# A nanobody against a PFL_4695-family protein: variant notes

The target is an integrating conjugative element protein of the PFL_4695 family from Pseudomonas borbori, possibly one domain of it. The binder is a nanobody (VHH), numbered sequentially along the chain shown.

Target sequence: MLPVSSALLSPGNIAPRALNMPGLRPFFLLGGDPRSLSWLRENAARLRAMGAVGLAVEVADSEALSRIRATAPDLVIVPVNGDDIAARLRISHYPVLVTATRLDQ

Starting binder sequence: DVQLVESGGGLVQPGGSLRLSCAASGRTSSILLTGWFRQAPGKAREFVVAIFYDGTTTDAVSLEGRFTISRDNAKNTVYLQINSLRPEDTAVYYCASLTREGLLEYLLGGPYGYWGQGTLVTVSS

All structures and outcomes here are computed; no measured affinity supports any of them.

The target site combines an apolar patch (Phe27, Val53, Leu55, Val76, Val78, Pro79, Val80) with charged neighbours, notably Arg25, Arg69 and Arg88. In the starting model, binder CDR3 lies along Arg25, Phe27 and Leu55, and Leu107 pairs backbone to backbone with Arg25. From CDR2, Phe52 and Tyr53 cover Val76, Val78, Met1 and Pro79, while Asp54 forms a salt bridge with Arg69. Leu32 of CDR1 rests against Val78 and Val80.

Each variant below is compared with the parent sequence, meaning the best design so far.

## 1. Y53W/Y106I

This variant changes CDR2 and CDR3 together, and its computed binding goes down sharply; the parent sequence stays. In the parent, the Tyr53 side chain hydrogen-bonds to the target's Met1 backbone and lies against Met1 and Pro79. Tyr106 covers target Arg25 and also reaches it through a backbone hydrogen bond. The variant has no dependable modelled pose, so its new contacts cannot be read, nor the loss assigned to either substitution.

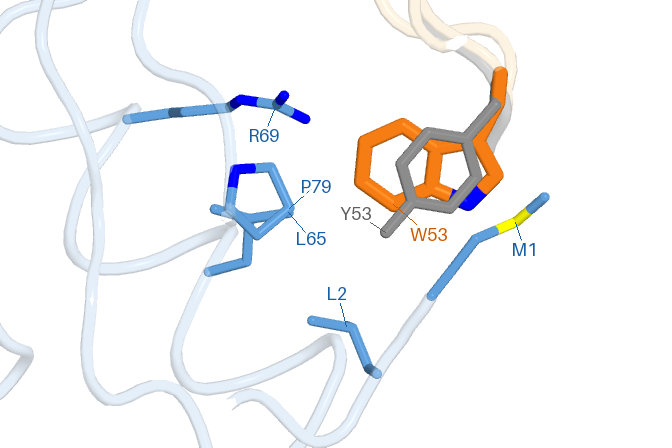
Close-up of Y53W with target residues Met1, Leu2, Leu65, Arg69 and Pro79; the old side chain is gray, the new one orange and the target blue. Each close-up shows one of several predicted models, with close polar atoms joined by dashes; some don't hold up in repeat predictions, and the text doesn't count them.

## 2. L107F/G110S

Both substitutions are in CDR3, and together they are predicted to be beneficial; this variant becomes the parent sequence. Leu107 touches target Phe27 and Leu55. Phe107 keeps those contacts and the backbone pairing with Arg25, and adds contact with Val53 and Arg25, probably because its aromatic side chain is larger. Residue 110 keeps its backbone hydrogen bond to Arg25 as either Gly or Ser. Elsewhere, Tyr53 gains a side-chain hydrogen bond to the Pro79 backbone and Leu104 meets Arg88.

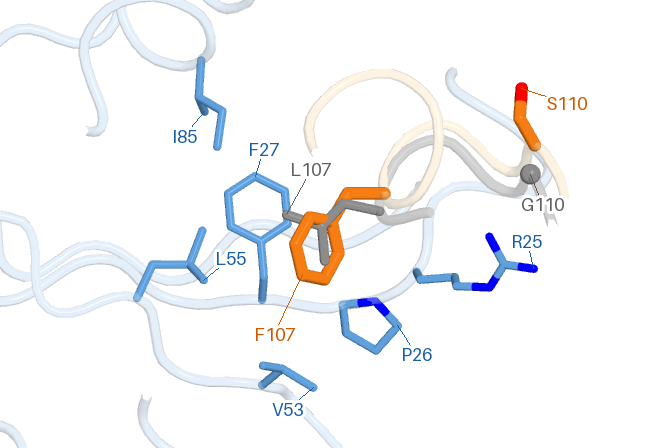
Close-up of L107F/G110S with target residues Arg25, Pro26, Phe27, Val53, Leu55 and Ile85.

## 3. Y53I/Y106W/G109Y

Predicted affinity falls steeply with these three substitutions, and none is carried forward. Tyr53 had contacted Met1 and Pro79, Tyr106 had covered Arg25, and Gly109 had only grazed Gly23 and Arg25. No reliable pose shows what replaces them. One possible factor is the bulk that Tyr109 adds where glycine has no side chain, but three changes came at once.

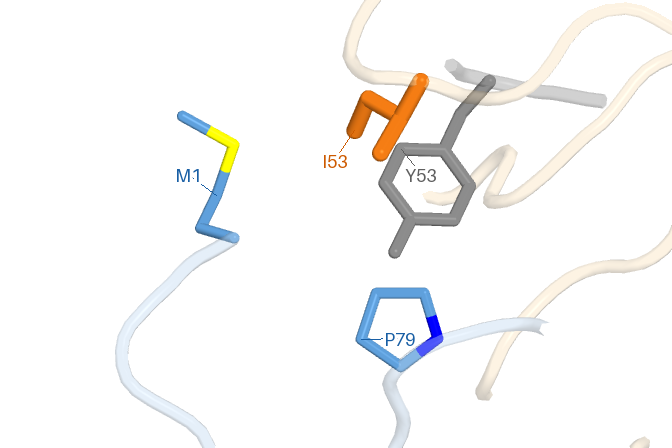
Close-up of Y53I with target residues Met1 and Pro79.

## 4. L104N/F107W

This CDR3 pair is predicted to be strongly damaging, so the parent sequence is kept. Leu104 sits against target Ile85 and Arg88, while Phe107 spans Arg25, Phe27, Val53 and Leu55. The variant's own contacts are not reliably modelled. Polar Asn104 is likely a poorer partner for Ile85 than leucine, though the effect of the larger Trp107 cannot be separated from it.

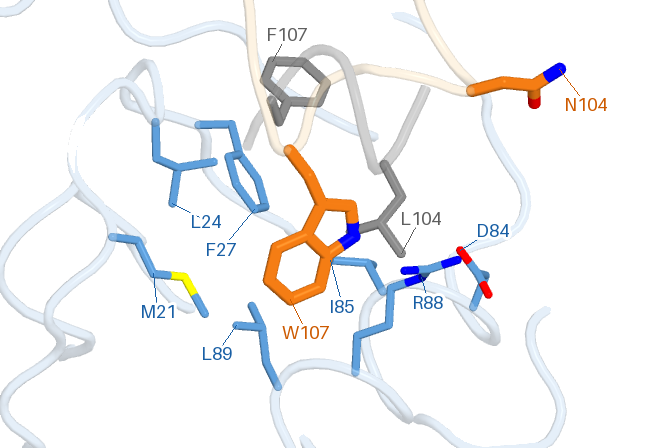
Close-up of L104N/F107W with target residues Met21, Leu24, Phe27, Asp84, Ile85, Arg88 and Leu89.

## 5. L103S/G109D

The variant is expected to hurt binding badly, and the parent sequence remains. In CDR3, Leu103 lies against target Val80, and Gly109 makes slight contact with Gly23 and Arg25. The new placement is too uncertain to interpret. Ser103 is smaller and more polar, so it probably offers Val80 less apolar surface; Asp109 may contribute too.

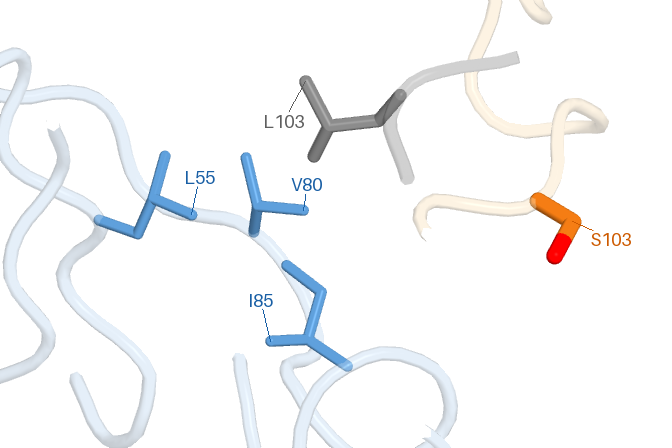
Close-up of L103S, laid onto the earlier design's pose, with target residues Leu55, Val80 and Ile85.

## 6. Y53W/S110G

Computed binding goes down for this pair, though less drastically than in a collapse of the pose, and the parent sequence is retained. Trp53 still covers target Met1 and Pro79, but the side-chain hydrogen bond from Tyr53 to the Pro79 backbone is gone. Gly110 keeps the backbone hydrogen bond to Arg25 that Ser110 made. The missing hydrogen bond may matter, but the paired change leaves this open.

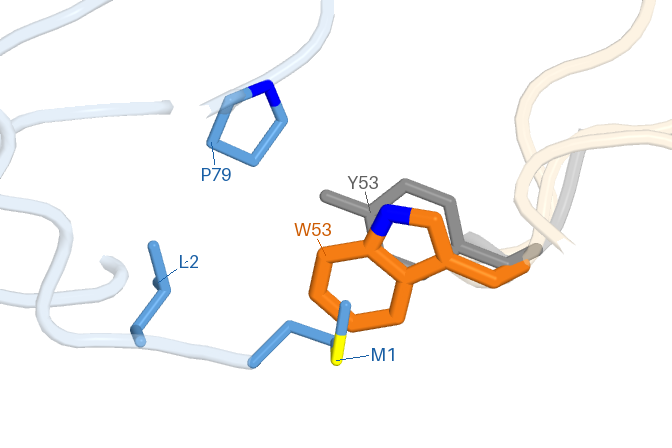
Close-up of Y53W with target residues Met1, Leu2 and Pro79.

## 7. F52M/L103E/L104W

These three substitutions are predicted to be highly deleterious together, and the parent sequence stands. Phe52 in CDR2 contacts target Val76 and Val78; in CDR3, Leu103 meets Val80 and Leu104 meets Ile85 and Arg88. None of the replacements has a trustworthy modelled position. Charged Glu103 is probably ill suited to apolar Val80, but the other two changes may share the blame.

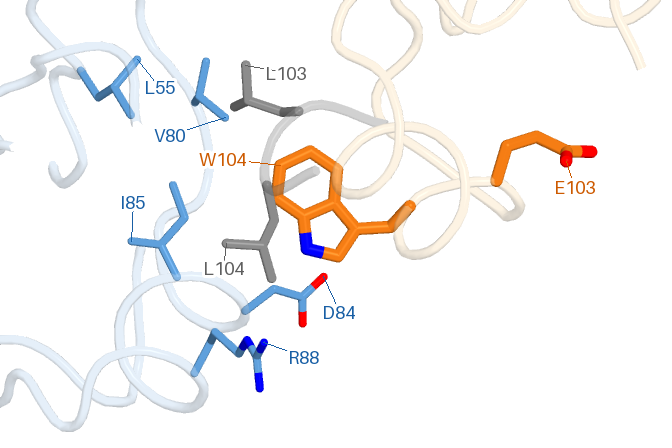
Close-up of L103E/L104W, laid onto the earlier design's pose, with target residues Leu55, Val80, Asp84, Ile85 and Arg88.

## 8. Y106E/G109Q

Predicted affinity drops heavily, leaving the parent sequence unchanged. Tyr106 covers target Arg25 and hydrogen-bonds to it through its backbone, while Gly109 lightly touches Gly23 and Arg25. Glu106 carries a charge opposite to that of Arg25, so charge alone would not suggest this loss. With no dependable pose, the contacts leave it unexplained.

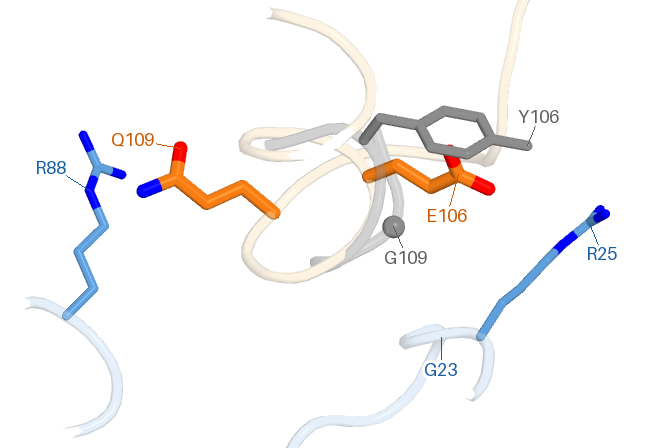
Close-up of Y106E/G109Q with target residues Gly23, Arg25 and Arg88.

## 9. Y53F/F107I

This variant is predicted to be deleterious, and neither substitution is kept. Phe53 still lies against target Met1 and Pro79, but without tyrosine's hydroxyl it loses the hydrogen bond to the Pro79 backbone. Ile107 keeps its backbone pairing with Arg25 and its contact with Phe27 and Leu55, yet no longer covers Val53 or Arg25. Leu32 gains contact with Met1, and Gly109 gains a backbone hydrogen bond to Arg25. The smaller side chain at 107 may contribute to the loss.

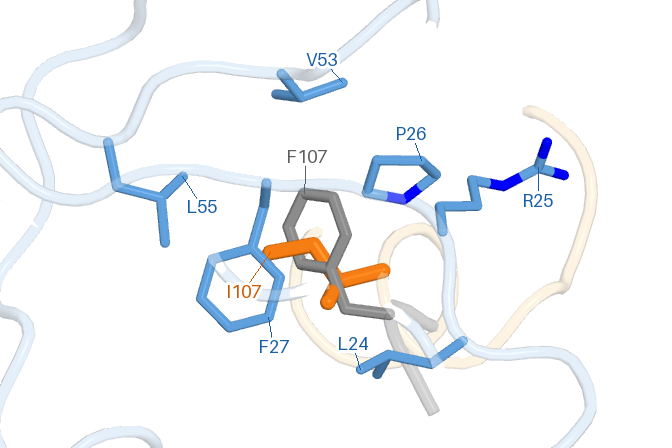
Close-up of F107I with target residues Leu24, Arg25, Pro26, Phe27, Val53 and Leu55.

## 10. L104E/G109W

Computed binding falls by a large margin, so the parent sequence continues. Leu104 had rested on target Ile85 and Arg88, and Gly109 had made only marginal contact with Gly23 and Arg25. The replacements cannot be placed with confidence. Glu104 could in principle attract Arg88, but its charge probably suits Ile85 poorly; bulky Trp109 is an equally open suspect.

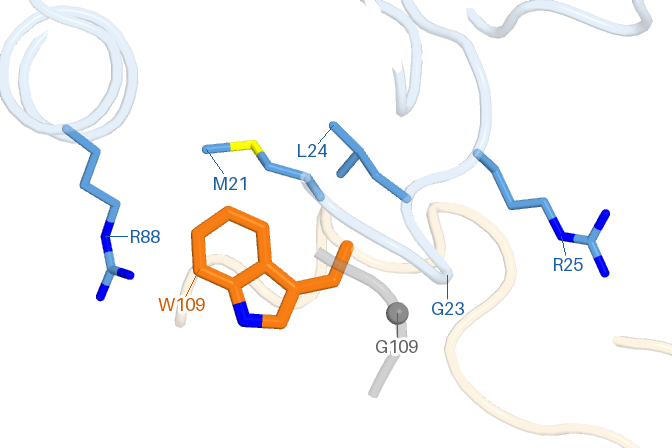
Close-up of G109W with target residues Met21, Gly23, Leu24, Arg25 and Arg88.

## 11. T58V/E105R/Y106F

The trio is expected to help, and all three substitutions enter the parent sequence. Val58 in CDR2 now grazes target Arg25, Val53 and Val76, where Thr58 had no steady contact. Residue 105 has none before or after. Phe106 still covers Arg25 but loses the backbone hydrogen bond. The pose shifts: Thr56 hydrogen-bonds to Arg69 and meets Val78, and Arg100 reaches Asn81, while Phe52 leaves Val76 and Ser110 gives up its backbone bond to Arg25. The gain may reflect this overall shift, and no single substitution can claim it.

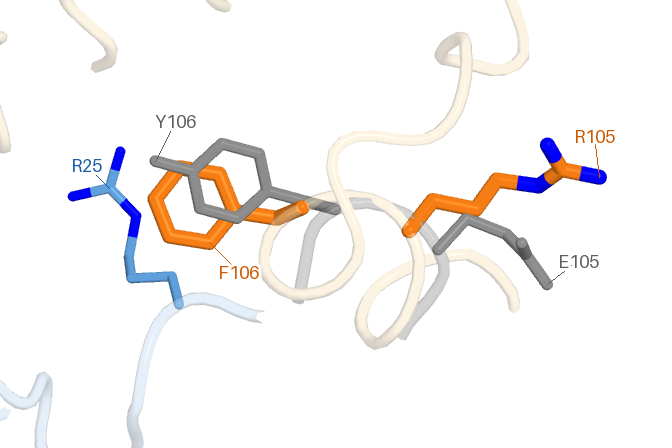
Close-up of E105R/Y106F with target residue Arg25.

## 12. G102S/S110G

This CDR3 pair is predicted to be severely damaging, and the parent sequence holds. Residue 102 lacks steady target contact as Gly or Ser. Gly110 regains a backbone hydrogen bond to Arg25, as does Phe106, and both Phe52 and Val58 meet Val76. Against that, Leu32 leaves Val80, Thr56 leaves Val78 and Arg100 leaves Asn81. With contacts both gained and lost, the size of the drop is not explained.

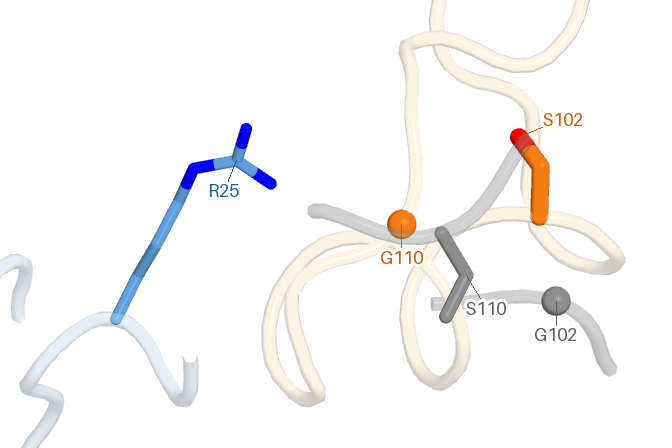
Close-up of G102S/S110G with target residue Arg25.

## 13. E101R/G113D

Predicted affinity rises, and both substitutions join the parent sequence. Residue 101 in CDR3 brushes target Asp84 and Arg88 with either side chain. Arg101 may ease a like-charge clash with Asp84, though Arg88 lies near as well, so this reading is tentative. Residue 113 touches nothing steadily before or after. Phe107 gains Leu24, while Arg100 loses Asn81.

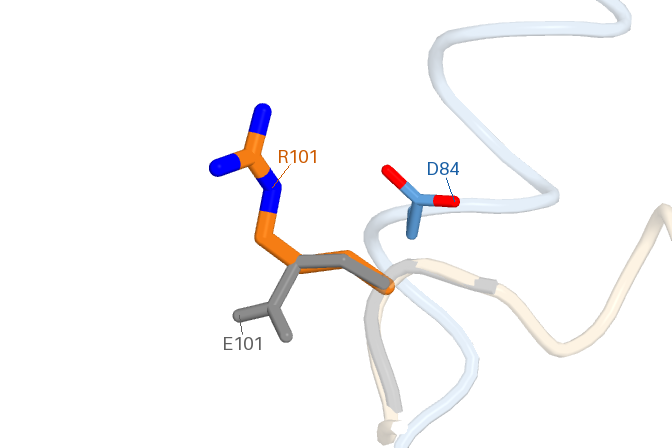
Close-up of E101R with target residue Asp84.

## 14. L32Y/F107A

The pair is expected to hurt severely, and the parent sequence is unchanged. Leu32 in CDR1 touches target Val80, and Phe107 contacts Leu24, Arg25, Phe27, Val53 and Leu55 besides its backbone pairing with Arg25. The variant's pose is not reliable. Ala107 is far too small to cover the same surface, a likely part of the loss, though Tyr32 is not tested alone.

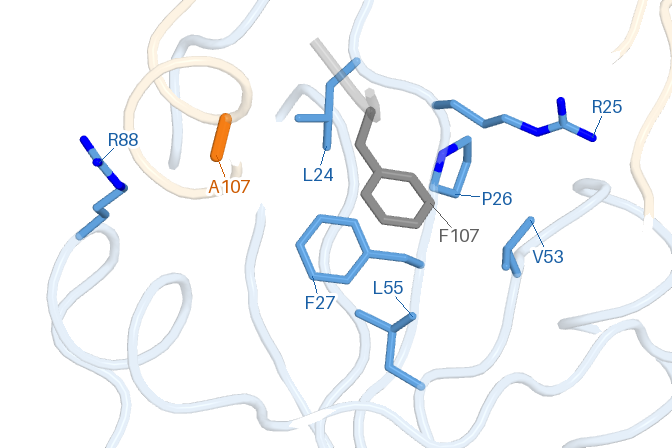
Close-up of F107A, laid onto the earlier design's pose, with target residues Leu24, Arg25, Pro26, Phe27, Val53, Leu55 and Arg88.

## 15. L32E/D54I

Computed binding goes down, and the parent sequence is kept. Glu32 merely grazes target Val80, which Leu32 had covered. Ile54 touches Leu2 and Pro79 but cannot form the salt bridge that Asp54 made with Arg69. Tyr53 also loses Pro79, and Phe107 loses Leu24, despite new contacts from Phe52 to Val80, Arg100 to Asn81 and Leu104 to Ile85. Losing a charge partner for Arg69 may contribute, alongside the charge placed near Val80.

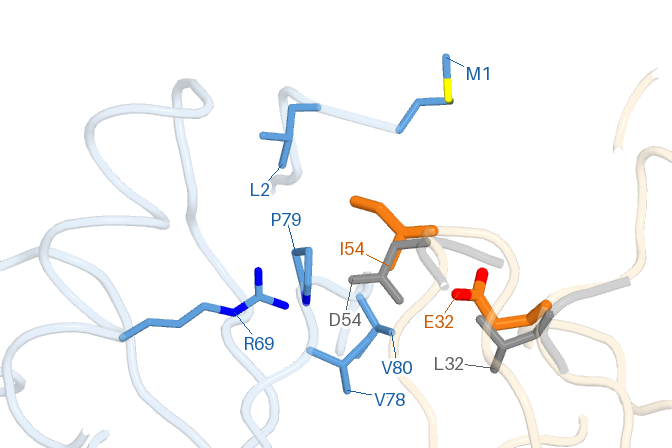
Close-up of L32E/D54I with target residues Met1, Leu2, Arg69, Val78, Pro79 and Val80.

## 16. Y53R/D59E

This variant is predicted to be neutral, and the parent sequence is retained. The Tyr53 side chain hydrogen-bonds to the backbones of target Met1 and Pro79 and lies against both; Arg53 makes no steady contact. Glu59 keeps the negative charge of Asp59 and the same light touch on Arg25. Phe107 loses Leu24. Why losing the Tyr53 contacts costs so little is not clear from the model.

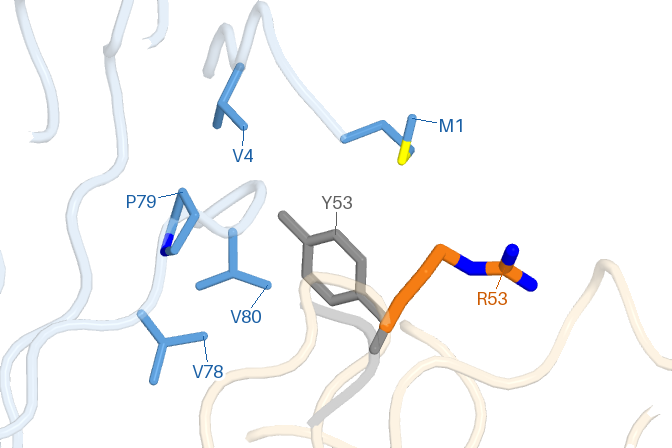
Close-up of Y53R with target residues Met1, Val4, Val78, Pro79 and Val80.

## 17. Y53E/D54N

These CDR2 substitutions are predicted to be tolerated, with no real change, and the parent sequence stays. Glu53 has no steady target contact, so Tyr53's bonds to Met1 and Pro79 disappear. Asn54 lacks the charge for a salt bridge with Arg69, but its side chain hydrogen-bonds to the Pro79 backbone. Leu104 gains Met21 as Leu32 loses Val80. The new polar contact may offset part of what is lost.

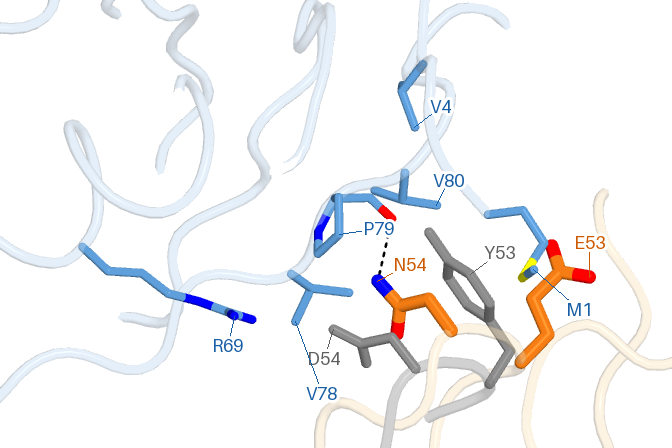
Close-up of Y53E/D54N with target residues Met1, Val4, Arg69, Val78, Pro79 and Val80.

## The best design

The best design is the E101R/G113D variant, which also carries L107F, G110S, T58V, E105R and Y106F. Its computed binding is far stronger than that of the starting sequence, with a confidently modelled interface.

Final binder sequence: DVQLVESGGGLVQPGGSLRLSCAASGRTSSILLTGWFRQAPGKAREFVVAIFYDGTTVDAVSLEGRFTISRDNAKNTVYLQINSLRPEDTAVYYCASLTRRGLLRFFLGSPYDYWGQGTLVTVSS

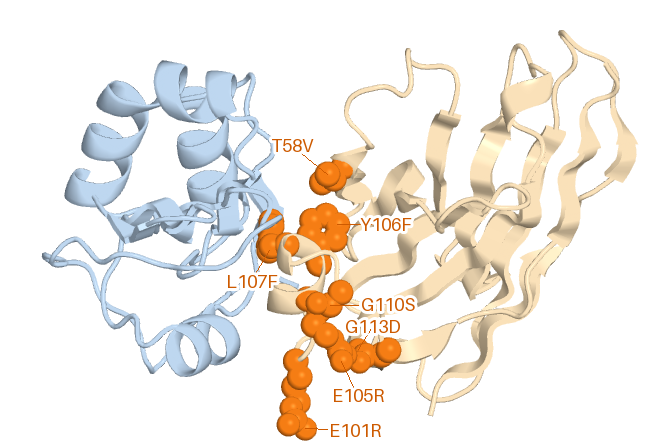
The whole final complex, with the target pale blue, the binder pale orange and the side chains that differ from the start as orange spheres.

## What this target wants from a binder

The predictions favor an apolar CDR3 surface. Position 107 carries much of it: Phe covers target Leu24, Arg25, Phe27, Val53 and Leu55, and every variant replacing it with Trp, Ile or Ala fares worse, always alongside another change. Leucines at 103 and 104 suit Val80, Ile85, Phe27 and Leu89; polar or charged replacements, and Trp at 104, appear only in variants with large predicted losses. Leu32 and Phe52 are also best kept on present evidence.

Gly109 is best left alone, since Tyr, Asp, Gln and Trp there all coincide with steep losses. At 106, Phe belongs to an improved combination, while Ile, Trp and Glu belong to poor ones. Ser110 looks preferable to Gly, but never in isolation.

CDR2 is more forgiving. Asp54 pairs with Arg69, yet Asn is tolerated beside Y53E, so a polar side chain may suffice; Ile is less promising. Tyr53 makes visible contacts, but Arg and Glu variants hold level, so those contacts do not appear essential. The gains that include V58, R101, R105 and D113 are shared among combined changes, and their separate value remains open.